Mutations in a minibinder against a CS domain-containing protein

The target is a CS domain-containing protein from Ostreococcus tauri.

Target sequence: MDYSRFDAIELSSEDEEEEEEKRLICERRAAHDAVRRAMESRKRGDAREEIFGLGAGHHGEDVVSLREYAWEDGEREVRVCVELPEEDMSIISSGFRSHSLNVELCGTRRYRFAVAELSMEIRPNQSECFIDEYGRRLVCKIVKFGKCPWSVLACT

Starting binder sequence: SEEELMEELRRLLREHGLSLEIDDGGNLHVYFYNPKTDYTRRVSIHATGNRAFWLRIIIRMVRRRLAQ

The predicted pose of the binder on its target:
């Protein structure tokens, strides 16, 4: 029990969080299976239509858009948590700009989490994203340029 | 069940003088005012399906904020 040596006072809190995390994982898996089946069905019907109309992705590449998230607006930063549909995914590219972000991930297929127009300006060079230690969430830590409250994450 | 989780969230918020806002898109929002900094923090879910799943997530996020 090497990890319990670091913080005995917090063990009961951590146990409760671990149990809640386990429940969330089970429900996430069921939800992702349903979304996966819907995307496979739509892929047969919708594969012909490119969302943006320009051939940047070309017809041969299927990238699944991650469209659901939790987010938290703080005074100096915004945090976005995106539940990942697969275990053991990797970030293959990430980019922050003054009003946008784009993250591509790889598992058994390609995934993208992108916000084309963030609510307000950010500091791209201080912003970052990573997959959490359990491999279950993409976390985006977005450093705000100013301190104004955001009413939405994305304008569009 | 989704109804039980919604009631749990509303009860948790009511116990702390907070309320749940659901916007026109069905998204969930909770606000925490800090009088020391005069800043209102927001915790939000942007999702259209899997309501029970996302309710568990926002309940966890709210509980973490209340513990701080």
């Amino acid at each position: 029990m090497d990890y319990s040596r670091f913080d005995a006072i917090e063990l009961s809190s951590e146990d409760e969080e671990e149990e809640e995390e386990k429940r969330l994982i089970c429900e996430r898996r069921a939800a992702h299976d349903a979304v996966r089946r819907a995307m496979e069905s739509r892929k047969r019907g919708d594969a012909r239509e490119e969302i943006f109309g320009l051939g940047a992705g070309h017809h041969g590449e299927d990238v699944v858009s991650l469209r659901e998230y939790a987010w938290e607006d703080g005074e100096r930063e915004v945090r976005v948590c995106v539940e990942l549909p697969e275990e053991d995914m990797s970030i293959i590219s990430s980019g922050f700009r003054s009003h946008s972000l784009n993250v591509e991930l790889c598992g058994t297929r390609r995934y993208r989490f992108a916000v084309a127009e963030l609510s307000m300006e950010i500091r791209p060079n201080q912003s970052e994203c990573f997959i959490d230690e359990y491999g279950r969430r993409l976390v985006c830590k977005i450093v705000k340029f100013g301190k104004c409250p955001w009413s939405v994450l994305a304008c569009t | 069940s989704e109804e039980e989780l919604m009631e749990e969230l509303r009860r948790l918020l009511r116990e702390h003088g907070l309320s749940l806002e659901i916007d026109d898109g069905g998204n969930l929002h909770v606000y925490f005012y800090n009088p020391k900094t005069d800043y209102t923090r927001r915790v939000s879910i942007h999702a259209t399906g899997n309501r029970a799943f996302w309710l568990r997530i926002i309940i966890r996020m709210v509980r973490r904020r209340l513990a701080q």

All structures and outcomes below are predictions from a structural model, plausible but untested by experiment.

The first variant carries S19→E and ranks about level with the starting design. This binder loop position makes no steady contact with the target as either serine or glutamate, so the added charge has no evident partner. The starting design is retained.

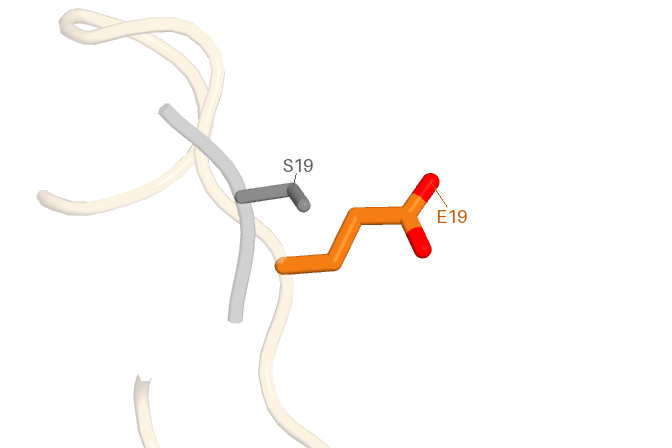
S19→E, with no target residue near enough to draw; close-ups show the old side chain in gray, the new one in orange and target residues in blue. The close-ups each come from a single predicted structure, whose polar contacts are dashed; a bond that most other predictions lack is treated as absent in the text.

With Y39→H, R42→F, S44→A and G49→L, the design ranks far worse, and the model cannot place it reliably. The first three mutations lie in the binder's third strand, which pairs with the target's strand around W71. Y39 had hydrogen-bonded to target D73, G74 and K144, R42 to the backbone of target W150 and S151, and S44 had rested against target W71. Losing these side chains together probably undermines docking, whatever leucine does in the following loop.

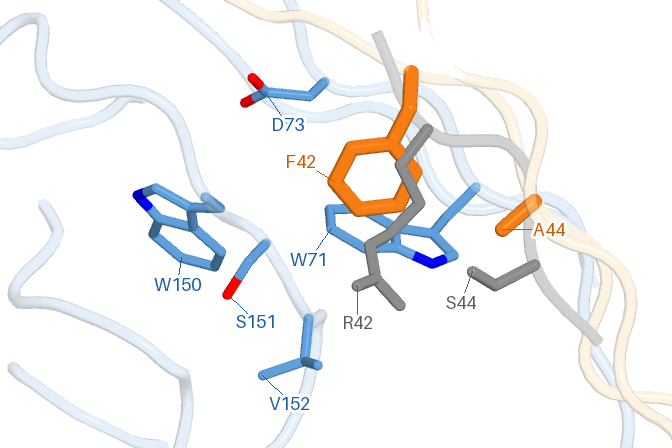
R42→F and S44→A, with target W71, D73, W150, S151 and V152.

G25→D comes out ahead in the prediction and becomes the best design so far. Neither residue at this loop position has a lasting target contact. Elsewhere, binder R41 now lies against target G74 and binder W54 against target E83. The effect is presumably indirect, perhaps through the shape of the loop.

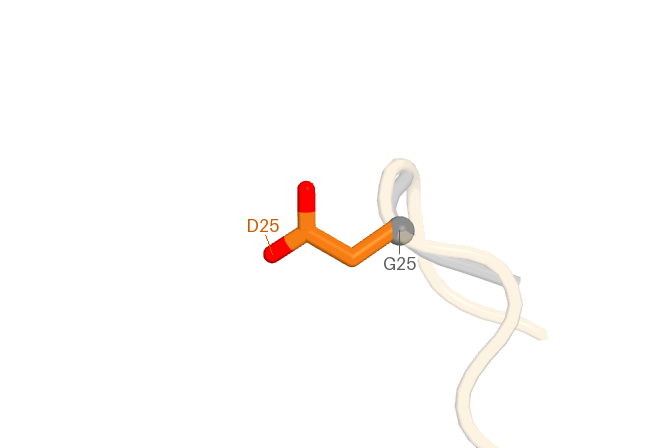
G25→D, with the old binder laid onto the new pose and no target residue in range.

Adding S19→E, R41→S and T48→S raises predicted affinity, and all three are carried forward. As the pose shifts, binder S48 forms a backbone hydrogen bond to target E68, which threonine only grazed. Serine at strand position 41 gives up arginine's salt bridge to target E72, so that pairing appears dispensable. E19 still has no partner and was neutral alone, which points to the serines without distinguishing between them.

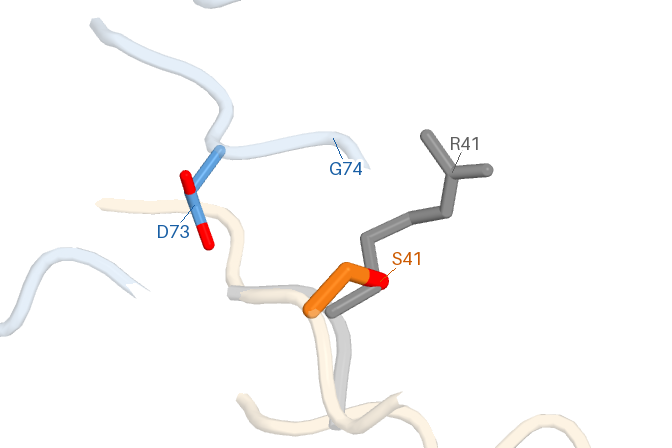
R41→S beside target D73 and G74, with the old binder laid onto the new pose.

The combination V43→F, H46→V and R60→E ranks far below the best design so far. In the binder's strand, F43 still meets target E72 and V46 keeps the backbone pairing with target Y69. In its second helix, E60 turns a like-charge encounter with target R137 into a salt bridge. These contacts do not explain the loss, although the pose moves, possibly to accommodate the phenyl ring.

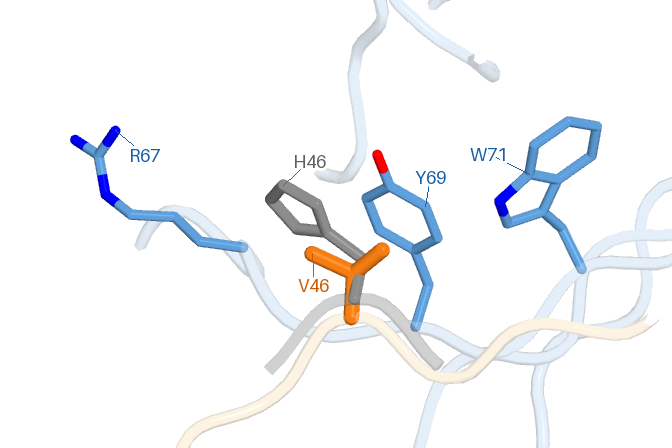
H46→V, with target R67, Y69 and W71.

A variant with V43→T, G49→A and R64→Y falls far behind and has no dependable binding mode. Binder V43 had packed against target E72 while R64, on the second helix, formed a salt bridge with it. Threonine makes the first site more polar and tyrosine removes the charge from the second. Disturbing both may matter more than the small change at loop position 49, which had little contact.

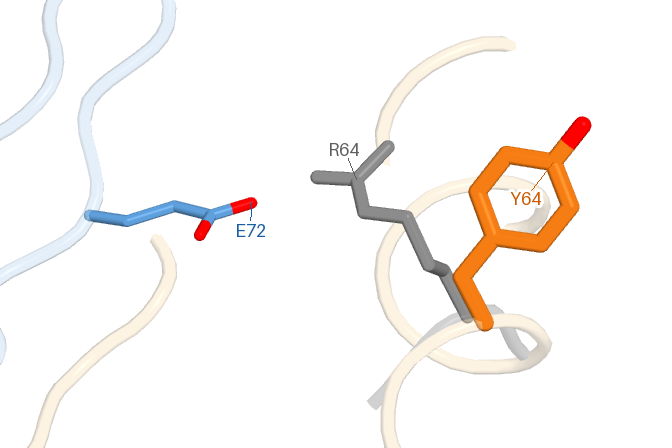
R64→Y near target E72, with the variant laid onto the earlier design's pose.

V43→R, R60→Y, M61→L and R64→M together also rank much worse, with the binder's placement uncertain. Although the repulsion from target R137 is removed, so is binder R64's salt bridge to target E72. A long, charged residue replaces the compact V43, and a branched leucine replaces the methionine lying on target A70. Several of these changes could disrupt the fit.

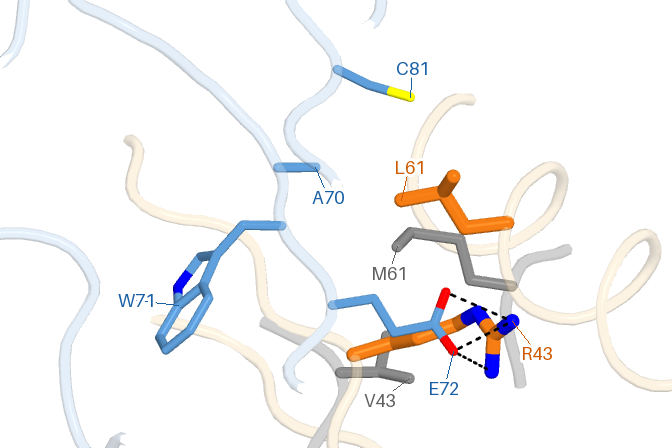
V43→R and M61→L, with target A70, W71, E72 and C81.

L66→I leaves the ranking essentially unchanged and is not adopted. The position is near the end of the binder's second helix, and neither of these similar hydrophobic residues engages the target consistently.

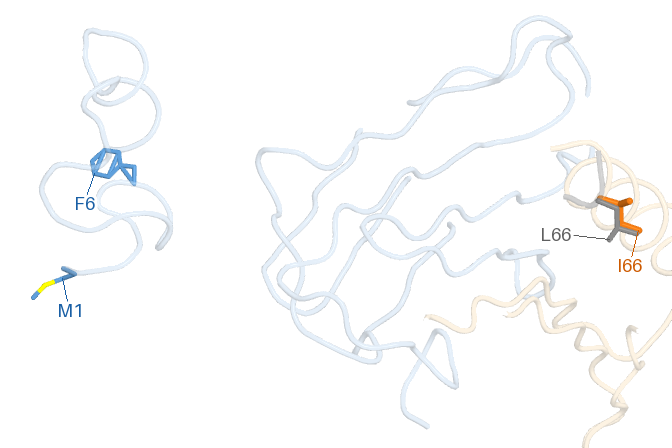
L66→I, with target M1 and F6.

With Y39→V, R42→N and S44→I, the modelled interface deteriorates sharply and no convincing pose remains. Valine can supply neither tyrosine's hydrogen bonds nor its broad contact with target G74, E75, C148 and P149. Asparagine is probably too short to span target W71 and S151 as arginine did, and isoleucine adds bulk beside W71. The three effects cannot be separated.

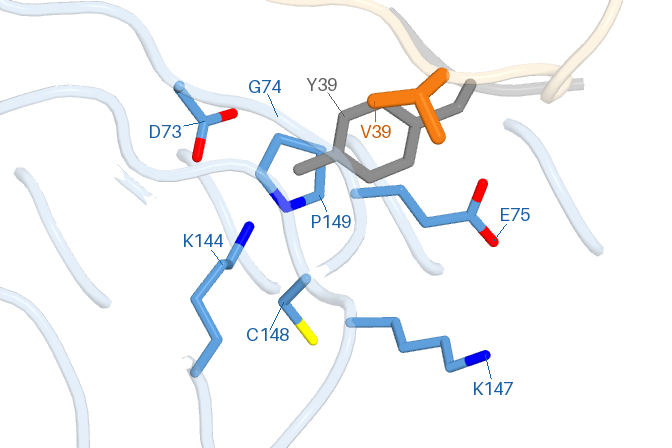
Y39→V among target D73, G74, E75, K144, C148 and P149, with the variant laid onto the earlier design's pose.

The set T40→W, H46→Y and R60→D comes out far behind in the prediction. Binder W40 only brushes the target, as threonine did, while Y46 adds packing on target W71 and D60 pairs with target R137. The pose shifts, and binder W54 loses its hydrogen bond to target E68 as S48 gains one. The larger strand residues may displace the binder, but the contacts offer no clear cause.

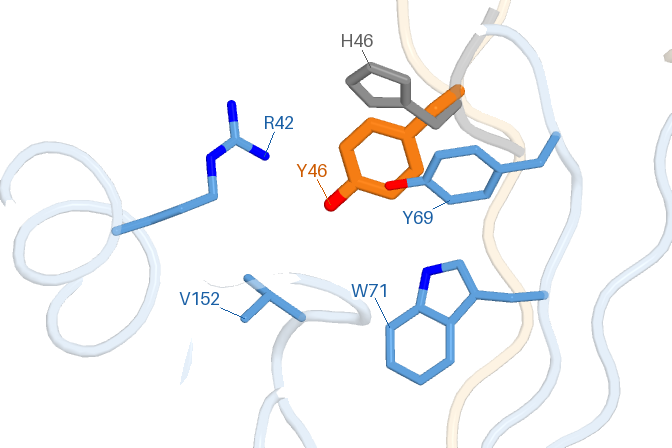
H46→Y with target R42, Y69, W71 and V152, the old binder laid onto the new pose.

On its own, M61→F lowers predicted affinity substantially. Methionine on the binder's second helix had packed against target A70. Phenylalanine reaches target E72 and C81 as well, but the pose changes. A rigid ring probably fits less well than a flexible chain where this helix meets the target's sheet, despite touching more of it.

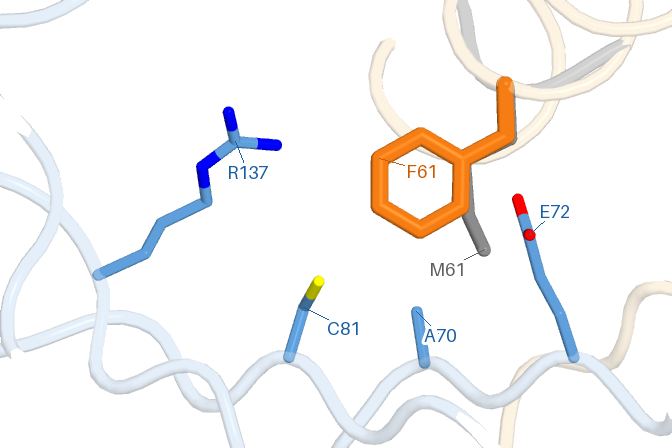
M61→F with target A70, E72, C81 and R137, the old binder laid onto the new pose.

The single mutation S44→Y ranks far worse, leaving the model unsure where the binder sits. Serine had paired backbone to backbone with target W71 and packed against it. Tyrosine could in principle make the same backbone bonds, so its side chain is the likely problem, perhaps crowding the tryptophan. The earlier variants containing alanine or isoleucine here also lost their poses, though with other mutations present.

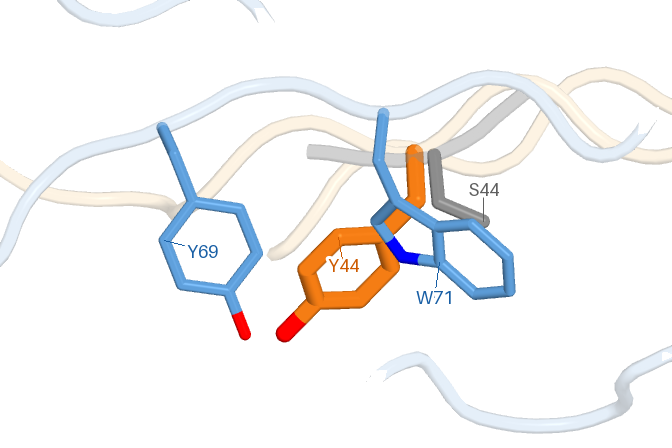
S44→Y, with target Y69 and W71.

For Y31→M, P35→T, I45→E and L66→A, the modelled interface deteriorates markedly. Only binder position 45, in the pairing strand, had a steady target contact. Its isoleucine packed on target A70, whereas glutamate hardly reaches that residue in the shifted pose. A charge at this hydrophobic site is a plausible cause, though the other mutations could affect the binder's fold.

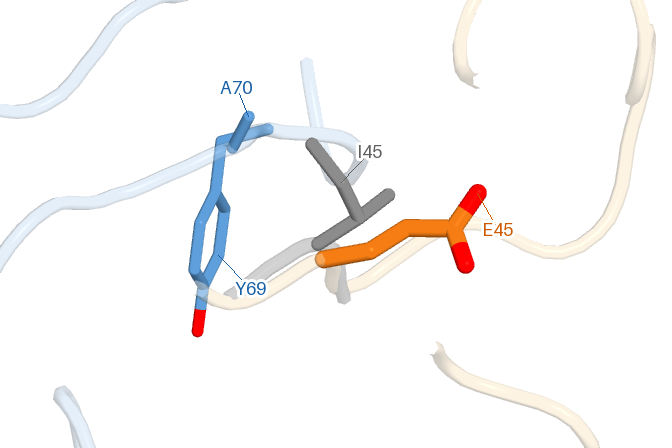
I45→E near target Y69 and A70, with the old binder laid onto the new pose.

R42→F, V43→W, S44→M and A47→M put the design far behind, without a well-defined pose. These binder positions had followed the target's strand from D73 to E68. Three small side chains grow, and the arginine that hydrogen-bonded to target S151 is lost. The close approach needed for strand pairing probably cannot survive so much change.

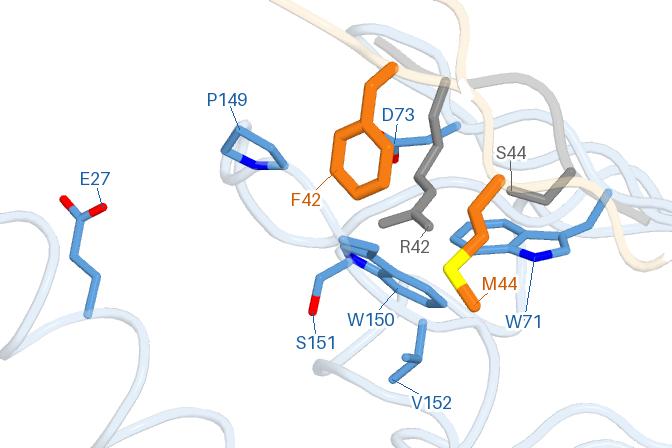
R42→F and S44→M, with target W71, D73, P149, W150, S151 and V152.

A variant combining H16→N, H46→V, G49→R and W54→Y ranks about the same as the best design so far and is not kept. On the second helix, Y54 hydrogen-bonds to the backbone of target E68 and E83, where tryptophan bonded only to E68. Binder R49 adds a backbone bond to target E68, V46 preserves the strand pairing, and N16 stays out of contact. Binder I45 and M61 lose their packing on target A70 in the altered pose, possibly offsetting the gains. V46 is evidently tolerable in this setting.

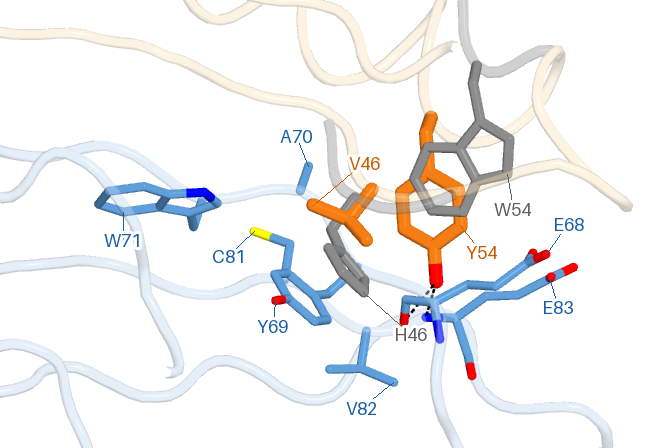
W54→Y and H46→V, with target E68, Y69, A70, W71, V82 and E83.

Predicted affinity is much lower with T37→K, D38→Y and A67→Q. In the loop before the binder's third strand, K37 forms a salt bridge with target E75, which threonine scarcely reached. Positions 38 and 67 have no steady target contact before or after. Binder S48 loses its backbone hydrogen bond to target E68, but the contacts do not readily account for so large a drop.

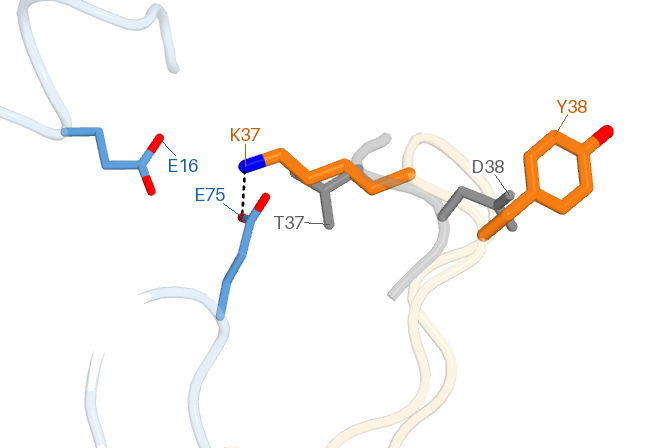
T37→K and D38→Y with target E16 and E75, the old binder laid onto the new pose.

With I45→V, G49→S, W54→Y and R60→E, the modelled interface improves, and this becomes the best design so far. Y54 again links the backbone of target E68 and E83, and S49 bonds to target E68 through both backbone and side chain. E60 replaces repulsion from target R137 with a salt bridge, while V45 stays hydrophobic but has little contact. In the adjusted pose, binder H46, S48 and N50 gain hydrogen bonds to target W71, E68 and E83, respectively. Y54 and E60 each appeared earlier in variants that did not improve, so the credit belongs to the combination.

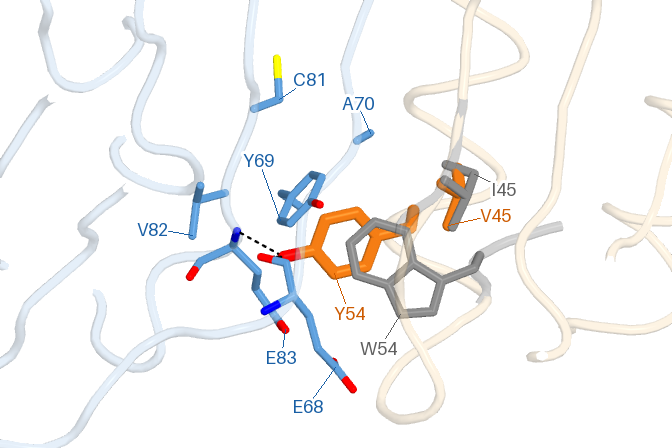
W54→Y and I45→V, with target E68, Y69, A70, C81, V82 and E83.

N34→S, R42→E, Y54→I and R65→L together rank far worse. Binder E42 keeps the backbone pairing with target D73 but loses arginine's other contacts and places an acid beside an acid. I54 packs only on target Y69, without tyrosine's hydrogen bonds, and L65 gives up a salt bridge to target E72. Position 34 had little contact to lose. The pose shifts, bringing binder residues 16, 18 and 19 against target R28 and H32, which apparently does not compensate.

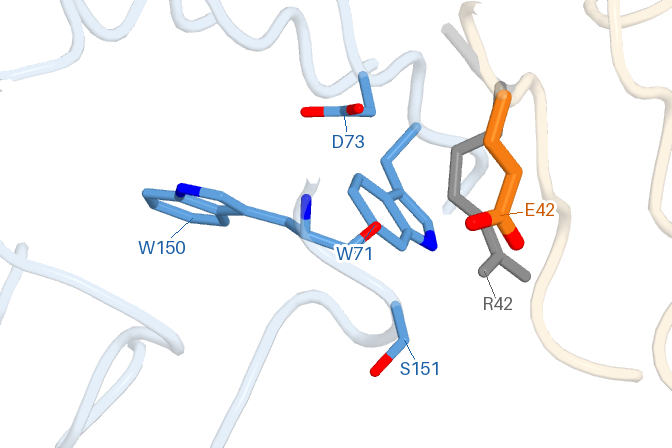
R42→E with target W71, D73, W150 and S151, the old binder laid onto the new pose.

The best design overall carries S19→E, G25→D, R41→S, I45→V, T48→S, G49→S, W54→Y and R60→E. It ranks far better than the starting design, and its interface is predicted with confidence.

Final binder sequence: SEEELMEELRRLLREHGLELEIDDDGNLHVYFYNPKTDYTSRVSVHASSNRAFYLRIIIEMVRRRLAQ

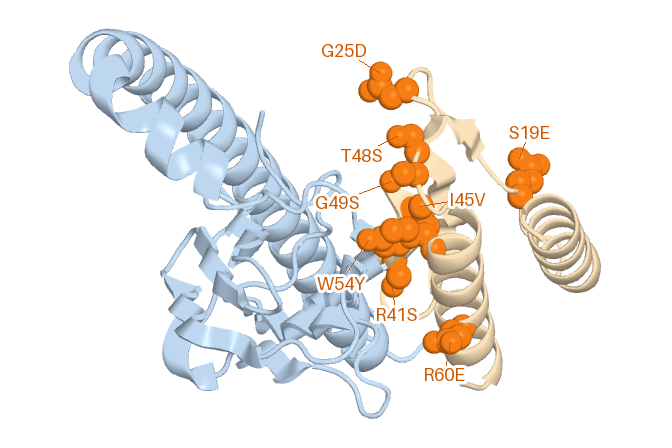
The final complex, with the target in pale blue, the binder in pale orange and the side chains that differ from the start as orange spheres.

Against this target, the predictions favor a binder strand that pairs through positions 42, 44 and 46 with target D73, W71 and Y69. They favor tyrosine at 39 to reach target D73 and K144, arginine at 42 to reach target S151, serine at 44, and compact hydrophobic residues at 43 and 45. In the next loop, serines at 48 and 49 hydrogen-bond to target E68. On the second helix, the favored set is tyrosine at 54 between target E68 and E83, glutamate at 60 opposite target R137, methionine at 61 over target A70, and arginines at 64 and 65 beside target E72. Most of these preferences rest on combined mutations. The clearest things to avoid are tyrosine at 44 and phenylalanine at 61, each costly on its own. Bulk at 43, a charge at 45 and replacement of Y39 or R42 also accompany large predicted losses, and an extra salt bridge or more packing does not by itself ensure a better rank.